# Editing a minibinder against a Latilactobacillus bacteriocin immunity protein

The starting design is a 94-residue minibinder that lays its second and third helices against a bacteriocin immunity protein from Latilactobacillus. All structures and binding outcomes here are predictions from scoring a modeled interface, not measurements.

Target sequence: MTNQEIAKENIHTLYNSLMAHPDKSNALLDITDVLSQVYLTLETAKNPEVLVNRLANYIYSVGFGKIHLNKSEEQLLIDLGAYGQRAGWNGVYRGDCTSKAEFFNYSDARKYARV

Starting binder: SEEEKKREVLRRARRLERKLERYIEETKEEIKKSDKKEELKQALDIFEIILAKVQKIIRRLEKLEGYDSIPSLEVHQLRMLAALFREVRLEIIN

The predicted pose of the binder on its target:
């Protein structure tokens, strides 16, 4: 399998694992929405390594202090971060990766922040 | 204990912060002397972005009380930031 195919499988596995959590906080649901969107768009992304780098940082930033990852979920996030690290300098961005909208177009705006 | 793990993560983050601050100042001085100003300015910009992200981790940890998953996730994030820092340092040598 290619590194991209492995990353796509890891996204799918992390999504399913998080969806199995009994408590569906807003942060958890925002994270699973973004995982689903990246899963669907990864193969057509102009720079999939940058996209996955943003995904990993999003999960960290939004989930910090709000969700608990078990050890397998932590390893999946670590592996996604390692894939995204391949972007190197191209993965560097200013500001916080806390906006769900960065992963969607305006026609999907109803999936943005869950208040 | 989780408080001991939190304090350890804070120490690691502050150590990385101090190293970044030192390298930022050294890079500013090297820019004044070097023929490779554009490359060094690009690296400086990246070091400052990494520093800002490390400082955000520190602020988040200082505000939080006793969460189970924080030490593992924070350690990983710091390792990734440290690895990016090392990668950029190595590239400006070449």
């Amino acid at each position: 399998m290619t590194n991209q195919e492995i990353a796509k499988e890891n996204i799918h596995t992390l999504y399913n694992s998080l969806m199995a959590h009994p408590d569906k906080s807003n942060a958890l649901l925002d994270i699973t929405d973004v995982l689903s969107q990246v899963y669907l768009t990864l193969e057509t992304a102009k720079n999939p390594e940058v996209l996955v780098n943003r995904l990993a940082n999003y999960i960290y930033s939004v989930g910090f202090g709000k969700i608990h990852l078990n050890k397998s979920e932590e390893q999946l996030l670590i592996d996604l971060g390692a894939y995204g690290q391949r972007a190197g300098w191209n993965g560097v961005y200013r500001g916080d990766c806390t906006s769900k909208a960065e992963f969607f177009n305006y026609s999907d705006a109803r999936k943005y922040a869950r208040v | 204990s989780e408080e001991e793990k939190k304090r350890e993560v804070l120490r690691r983050a502050r150590r990385l912060e101090r190293k970044l601050e030192r390298y930022i100042e050294e890079t500013k001085e090297e820019i004044k002397k070097s023929d490779k100003k554009e490359e060094l300015k690009q690296a400086l910009d990246i070091f400052e972005i990494i520093l800002a992200k490390v400082q955000k981790i520190i602020r988040r940890l200082e505000k939080l009380e006793g969460y189970d998953s924080i030490p593992s996730l924070e350690v990983h994030q710091l390792r990734m930031l440290a690895a990016l820092f090392r990668e950029v340092r190595l590239e400006i040598i070449n």

At one end of the site, binder Gln42, Ile46, Val88 and Glu91 gather around target Trp89. At the other, binder Arg60, Leu61, Leu64 and Ile70 surround target Phe64. Between them, helix 3 crosses target Tyr60, Ile78, Gly81 and Gln85.

## Variant 1: D68E

D68E is predicted to be neutral. Neither acidic side chain makes a lasting contact with the target from this binder loop, so the extra length appears to offer little. The starting design remains the current lead.

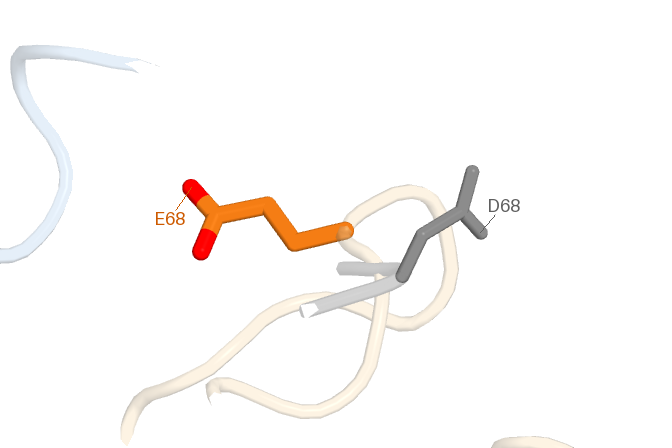
D68E, with the old binder overlaid on the new pose and no target residue near enough to draw; close-ups show old side chains gray, new ones orange and target residues blue. Throughout, dashed lines are the polar contacts of just the one model drawn; the discussion ignores those that don't recur across predictions.

## Variant 2: H76R

H76R is computed to be strongly unfavorable and is dropped. His76, on binder helix 3, rests against target Ile78, whereas the variant cannot be placed reliably. A long, charged arginine may suit that hydrophobic neighbor poorly.

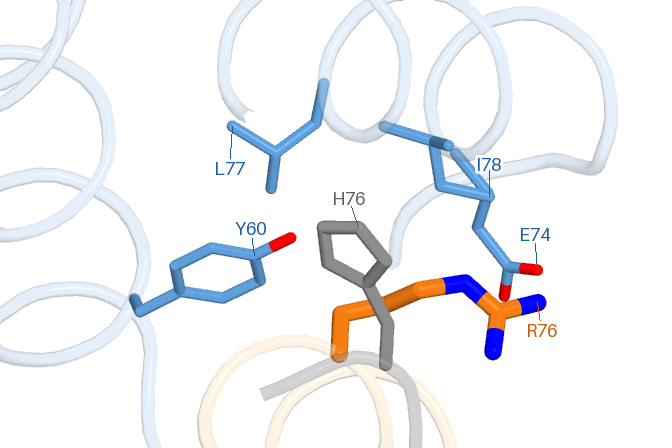
H76R beside target Tyr60, Glu74, Leu77 and Ile78.

## Variant 3: E74H, H76R and V88E

Together, E74H, H76R and V88E give a far poorer predicted binder. In the current lead, binder Glu74 hydrogen-bonds to target Tyr60, and binder Val88 touches target Trp89. The variant has no dependable pose. H76R could account for the loss alone, so its companions cannot be judged.

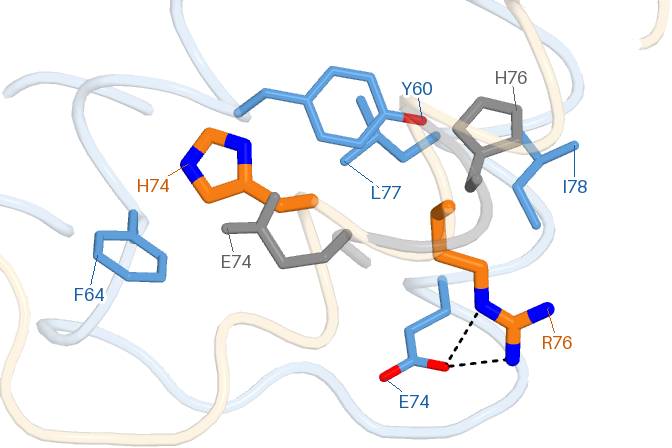
H76R and E74H with target Tyr60, Phe64 and Ile78.

## Variant 4: D45Q, K53F and E91V

The combination of D45Q, K53F and E91V is expected to reduce affinity. It replaces three polar binder residues: Asp45 forms a salt bridge with target Arg94, Lys53 hydrogen-bonds to the target backbone at Tyr93 and Gly95, and Glu91 to target Trp89. Losing these bonds is a plausible cause, but the new arrangement is uncertain.

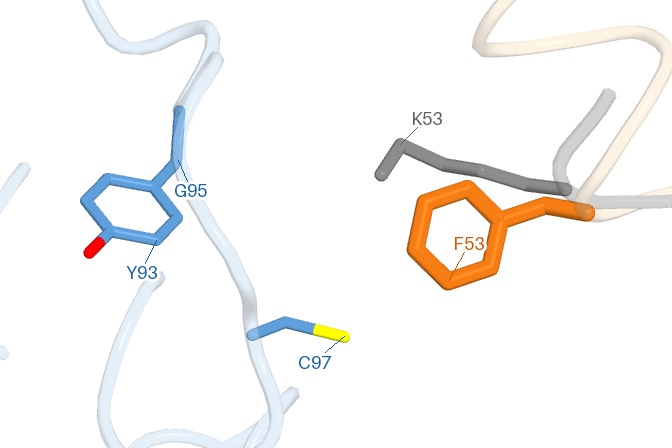
K53F near target Tyr93, Gly95 and Cys97.

## Variant 5: M80D

M80D is predicted to be highly deleterious. Binder Met80 lies against target Gly81 and Gln85, with a backbone hydrogen bond to the latter. No trustworthy pose emerges with aspartate, whose charge may be costly to bury in this design.

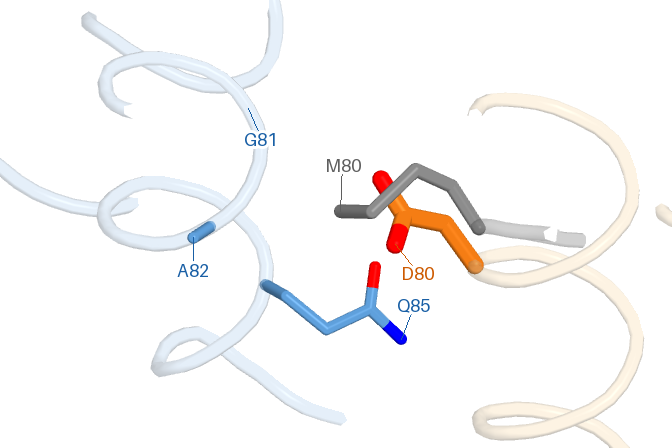
M80D opposite target Gly81, Ala82 and Gln85.

## Variant 6: E91K

By the score, E91K is far inferior. Binder Glu91 both touches and hydrogen-bonds to target Trp89. A lysine side chain cannot accept a hydrogen bond from the indole, which may matter, although the variant's placement is unresolved. The starting design is still the current lead.

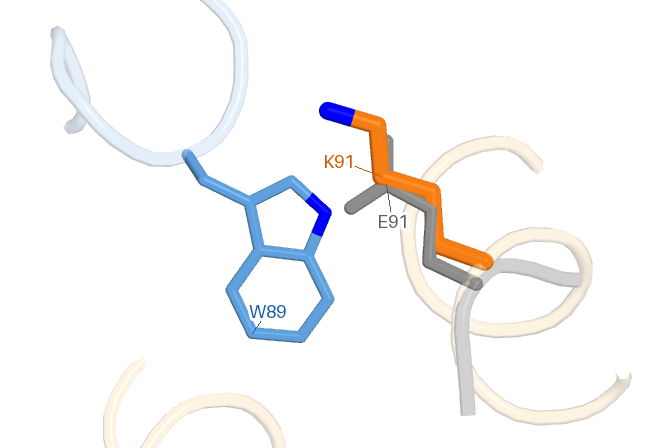
E91K next to target Trp89.

## Variant 7: D68E, E74H and Q77Y

D68E, E74H and Q77Y are jointly predicted to be beneficial, and this variant becomes the current lead. Binder Tyr77 keeps the glutamine's contact with target Tyr60 and adds a hydrogen bond to target Asn57. Binder His74 gives up the bond to Tyr60 but stays against target Phe64, while binder Glu68 grazes target Gly65. This comparison cannot divide the credit among the edits.

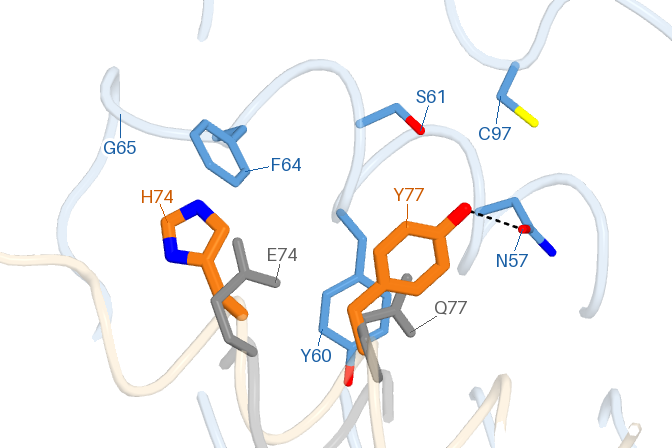
Q77Y and E74H with target Asn57, Tyr60 and Phe64.

## Variant 8: S69T

S69T leaves predicted binding essentially unchanged and is not kept. Ser69, on binder helix 3, only brushes target His68, and threonine finds no steady partner for its added methyl group.

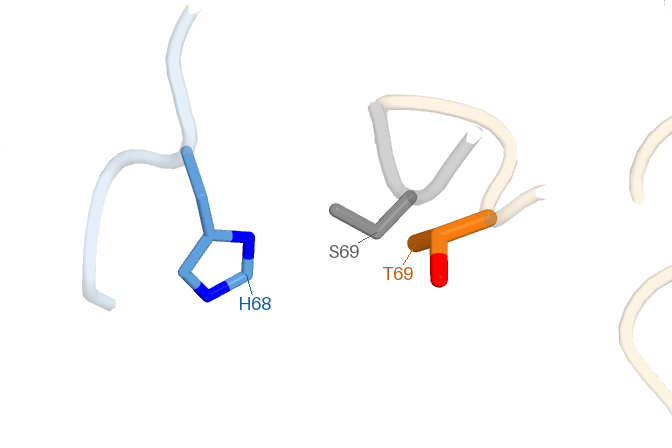
S69T beside target His68.

## Variant 9: P71Q

P71Q is expected to enhance affinity and joins the current lead. Binder Pro71 has no persistent target contact, but glutamine reaches target Phe64 and Gly65. Nearby, binder Ile70 gains contacts with target Ile59 and Tyr60, although some packing on target Trp89 is lost. Removing proline may also let this part of helix 3 settle more closely.

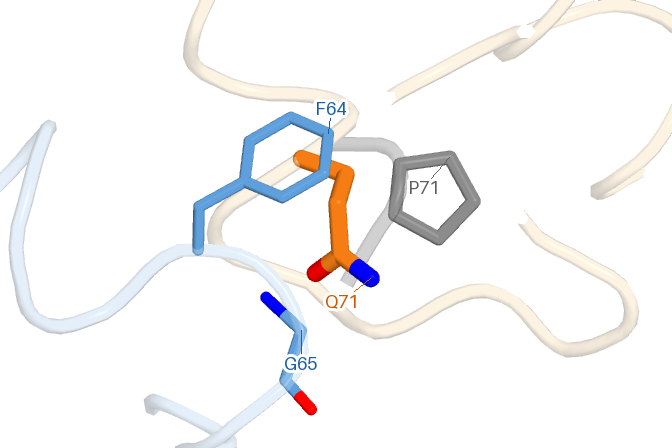
P71Q with target Phe64 and Gly65.

## Variant 10: L81E

L81E is computed to be strongly favorable and is carried forward. Binder Leu81 makes no stable target contact, and glutamate only skims target Gln85 and Val92, which hardly explains so large a gain. The effect may be indirect: binder Tyr77 gains a hydrogen bond to target Asn53, and binder Gln42 returns to target Trp89, though other contacts disappear.

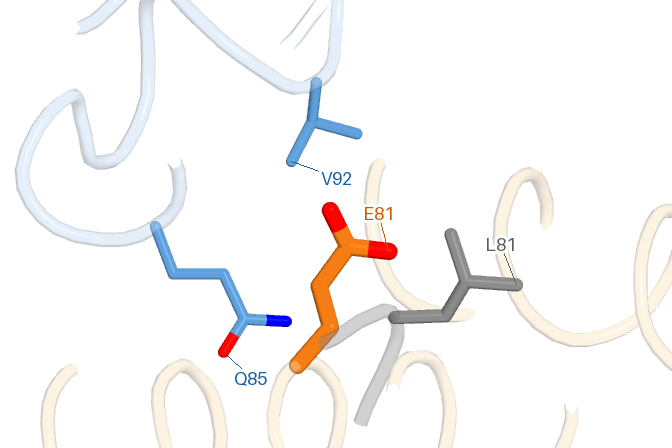
L81E near target Gln85 and Val92.

## Variant 11: V88M

V88M is level with the current lead by the score and is not adopted. Valine and methionine both lean on target Trp89 from helix 3, suggesting that the smaller hydrophobic side chain suffices.

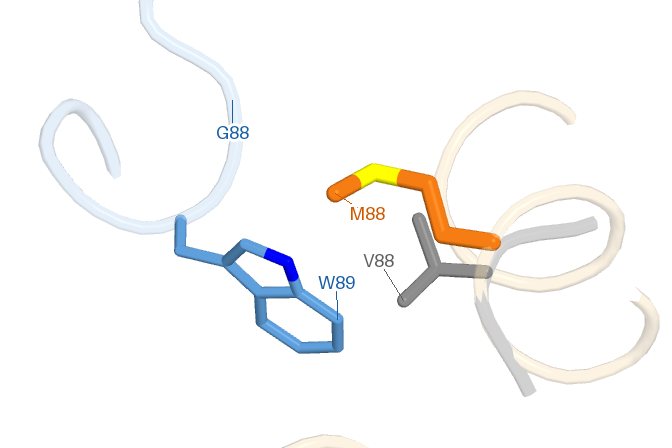
V88M beside target Gly88 and Trp89.

## Variant 12: M80D

On the current lead, M80D is predicted to be neutral, and methionine stays. Binder Met80 now makes only glancing contact with target Gln85, as does aspartate. The position was more engaged in the starting design, which may explain why the same edit was so damaging there.

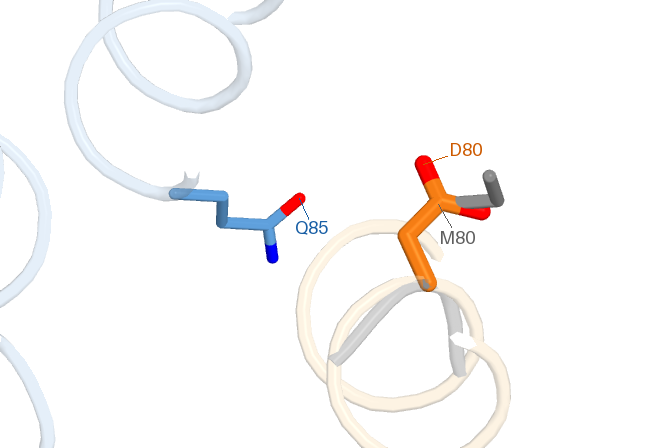
M80D with target Gln85.

## Variant 13: Q42L

No appreciable change in affinity is expected from Q42L, which is left out. Either side chain lies against target Trp89 from helix 2, so the glutamine's amide seems dispensable.

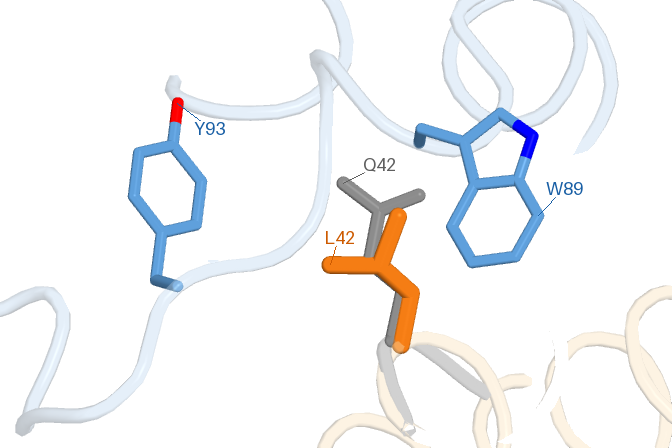
Q42L near target Trp89 and Tyr93.

## Variant 14: Y77Q

The reversion Y77Q yields a poorer predicted binder. Glutamine retains contacts with target Tyr60, Gly81 and Gln85 but loses the hydrogen bonds to target Asn53 and Asn57. This isolates a contribution from binder Tyr77, probably through the reach of its hydroxyl, and the tyrosine stays.

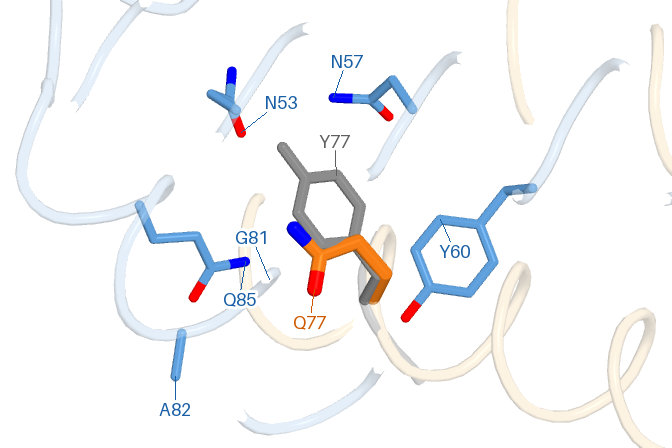
Y77Q among target Asn53, Asn57, Tyr60 and Gln85.

## Variant 15: F85L

F85L is computed to be neutral and is not retained. Binder Phe85 spans target Gly88, Trp89 and Val92, while leucine meets only Trp89. Gains elsewhere, including binder Ile57 against target Phe64, may offset the smaller footprint.

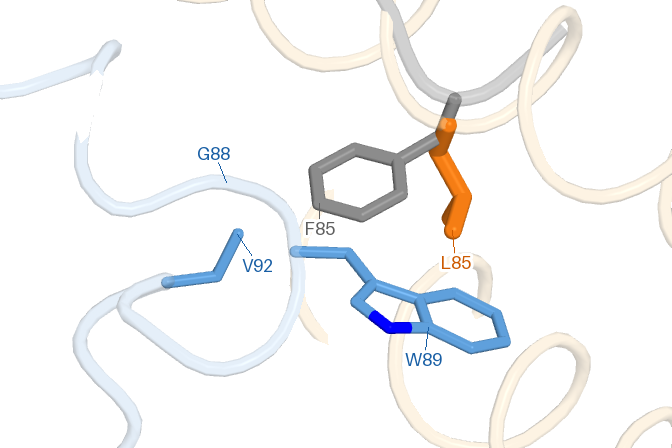
F85L with target Gly88, Trp89 and Val92.

## Variant 16: D45L, I57W and H74F

The variant carrying D45L, I57W and H74F is inferior by the score and is set aside. Binder Leu45 grazes target Arg94, where aspartate now has no steady contact. Binder Trp57 engages target Phe64 more fully than isoleucine, and binder Phe74 meets target Tyr60 as histidine does. These contacts do not explain the loss.

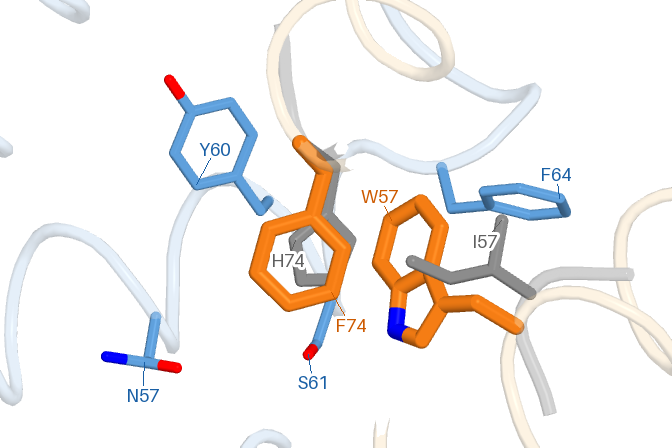
H74F and I57W near target Tyr60 and Phe64.

## Variant 17: M80L

M80L is expected to reduce affinity sharply and is rejected. Binder Met80 only brushes target Gln85, yet leucine leaves the complex without a reliable pose. Since aspartate is tolerated on this same lead, lost hydrophobic contact is no explanation, and the cause remains unclear.

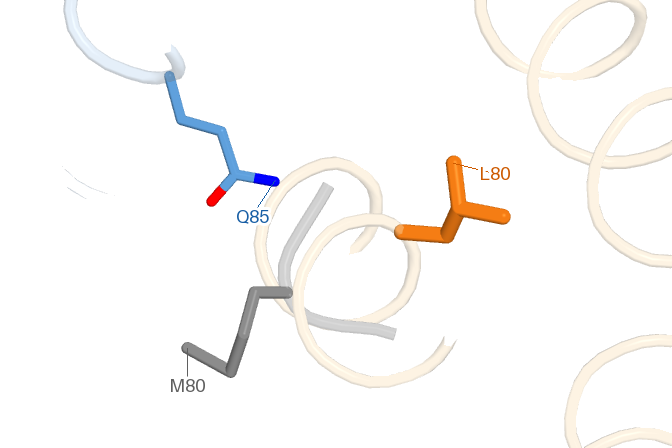
M80L, with the variant overlaid on the earlier design's pose, beside target Gln85.

## The resulting design

The best design overall is variant 10, which carries D68E, P71Q, E74H, Q77Y and L81E. It has a confidently modeled interface and is a far better predicted binder than the start.

Final binder: SEEEKKREVLRRARRLERKLERYIEETKEEIKKSDKKEELKQALDIFEIILAKVQKIIRRLEKLEGYESIQSLHVHYLRMEAALFREVRLEIIN

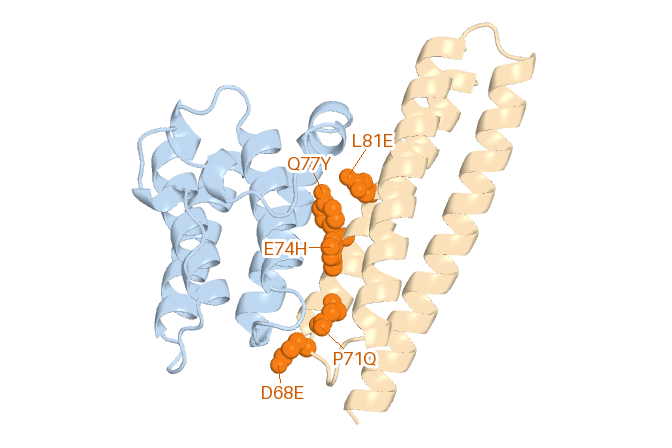
The whole final complex, with the target pale blue, the binder pale orange and side chains that differ from the start as orange spheres.

## What this target wants from a binder

At the center, the predictions favor tyrosine at binder position 77, with its ring against target Tyr60 and hydrogen bonds to target Asn53 and Asn57. They also favor glutamine over proline at binder position 71 and, strongly, glutamate over leucine at 81.

Largely hydrophobic packing holds the flanks. Binder Ile70 and Leu73 cover the patch around target Leu77, binder Arg60 and Leu61 meet target Phe64, and binder Ile46, Ile49, Phe85 and Val88 cover target Trp89 and Val92. The swaps tried at binder positions 42, 85 and 88 are tolerated without predicted gain.

The predictions disfavor arginine at binder position 76 and lysine at 91, at least in the starting design, as well as the combined hydrophobic edits at 45, 57 and 74. Methionine is the safest choice at 80, where a substitution's computed effect can depend on the rest of the binder.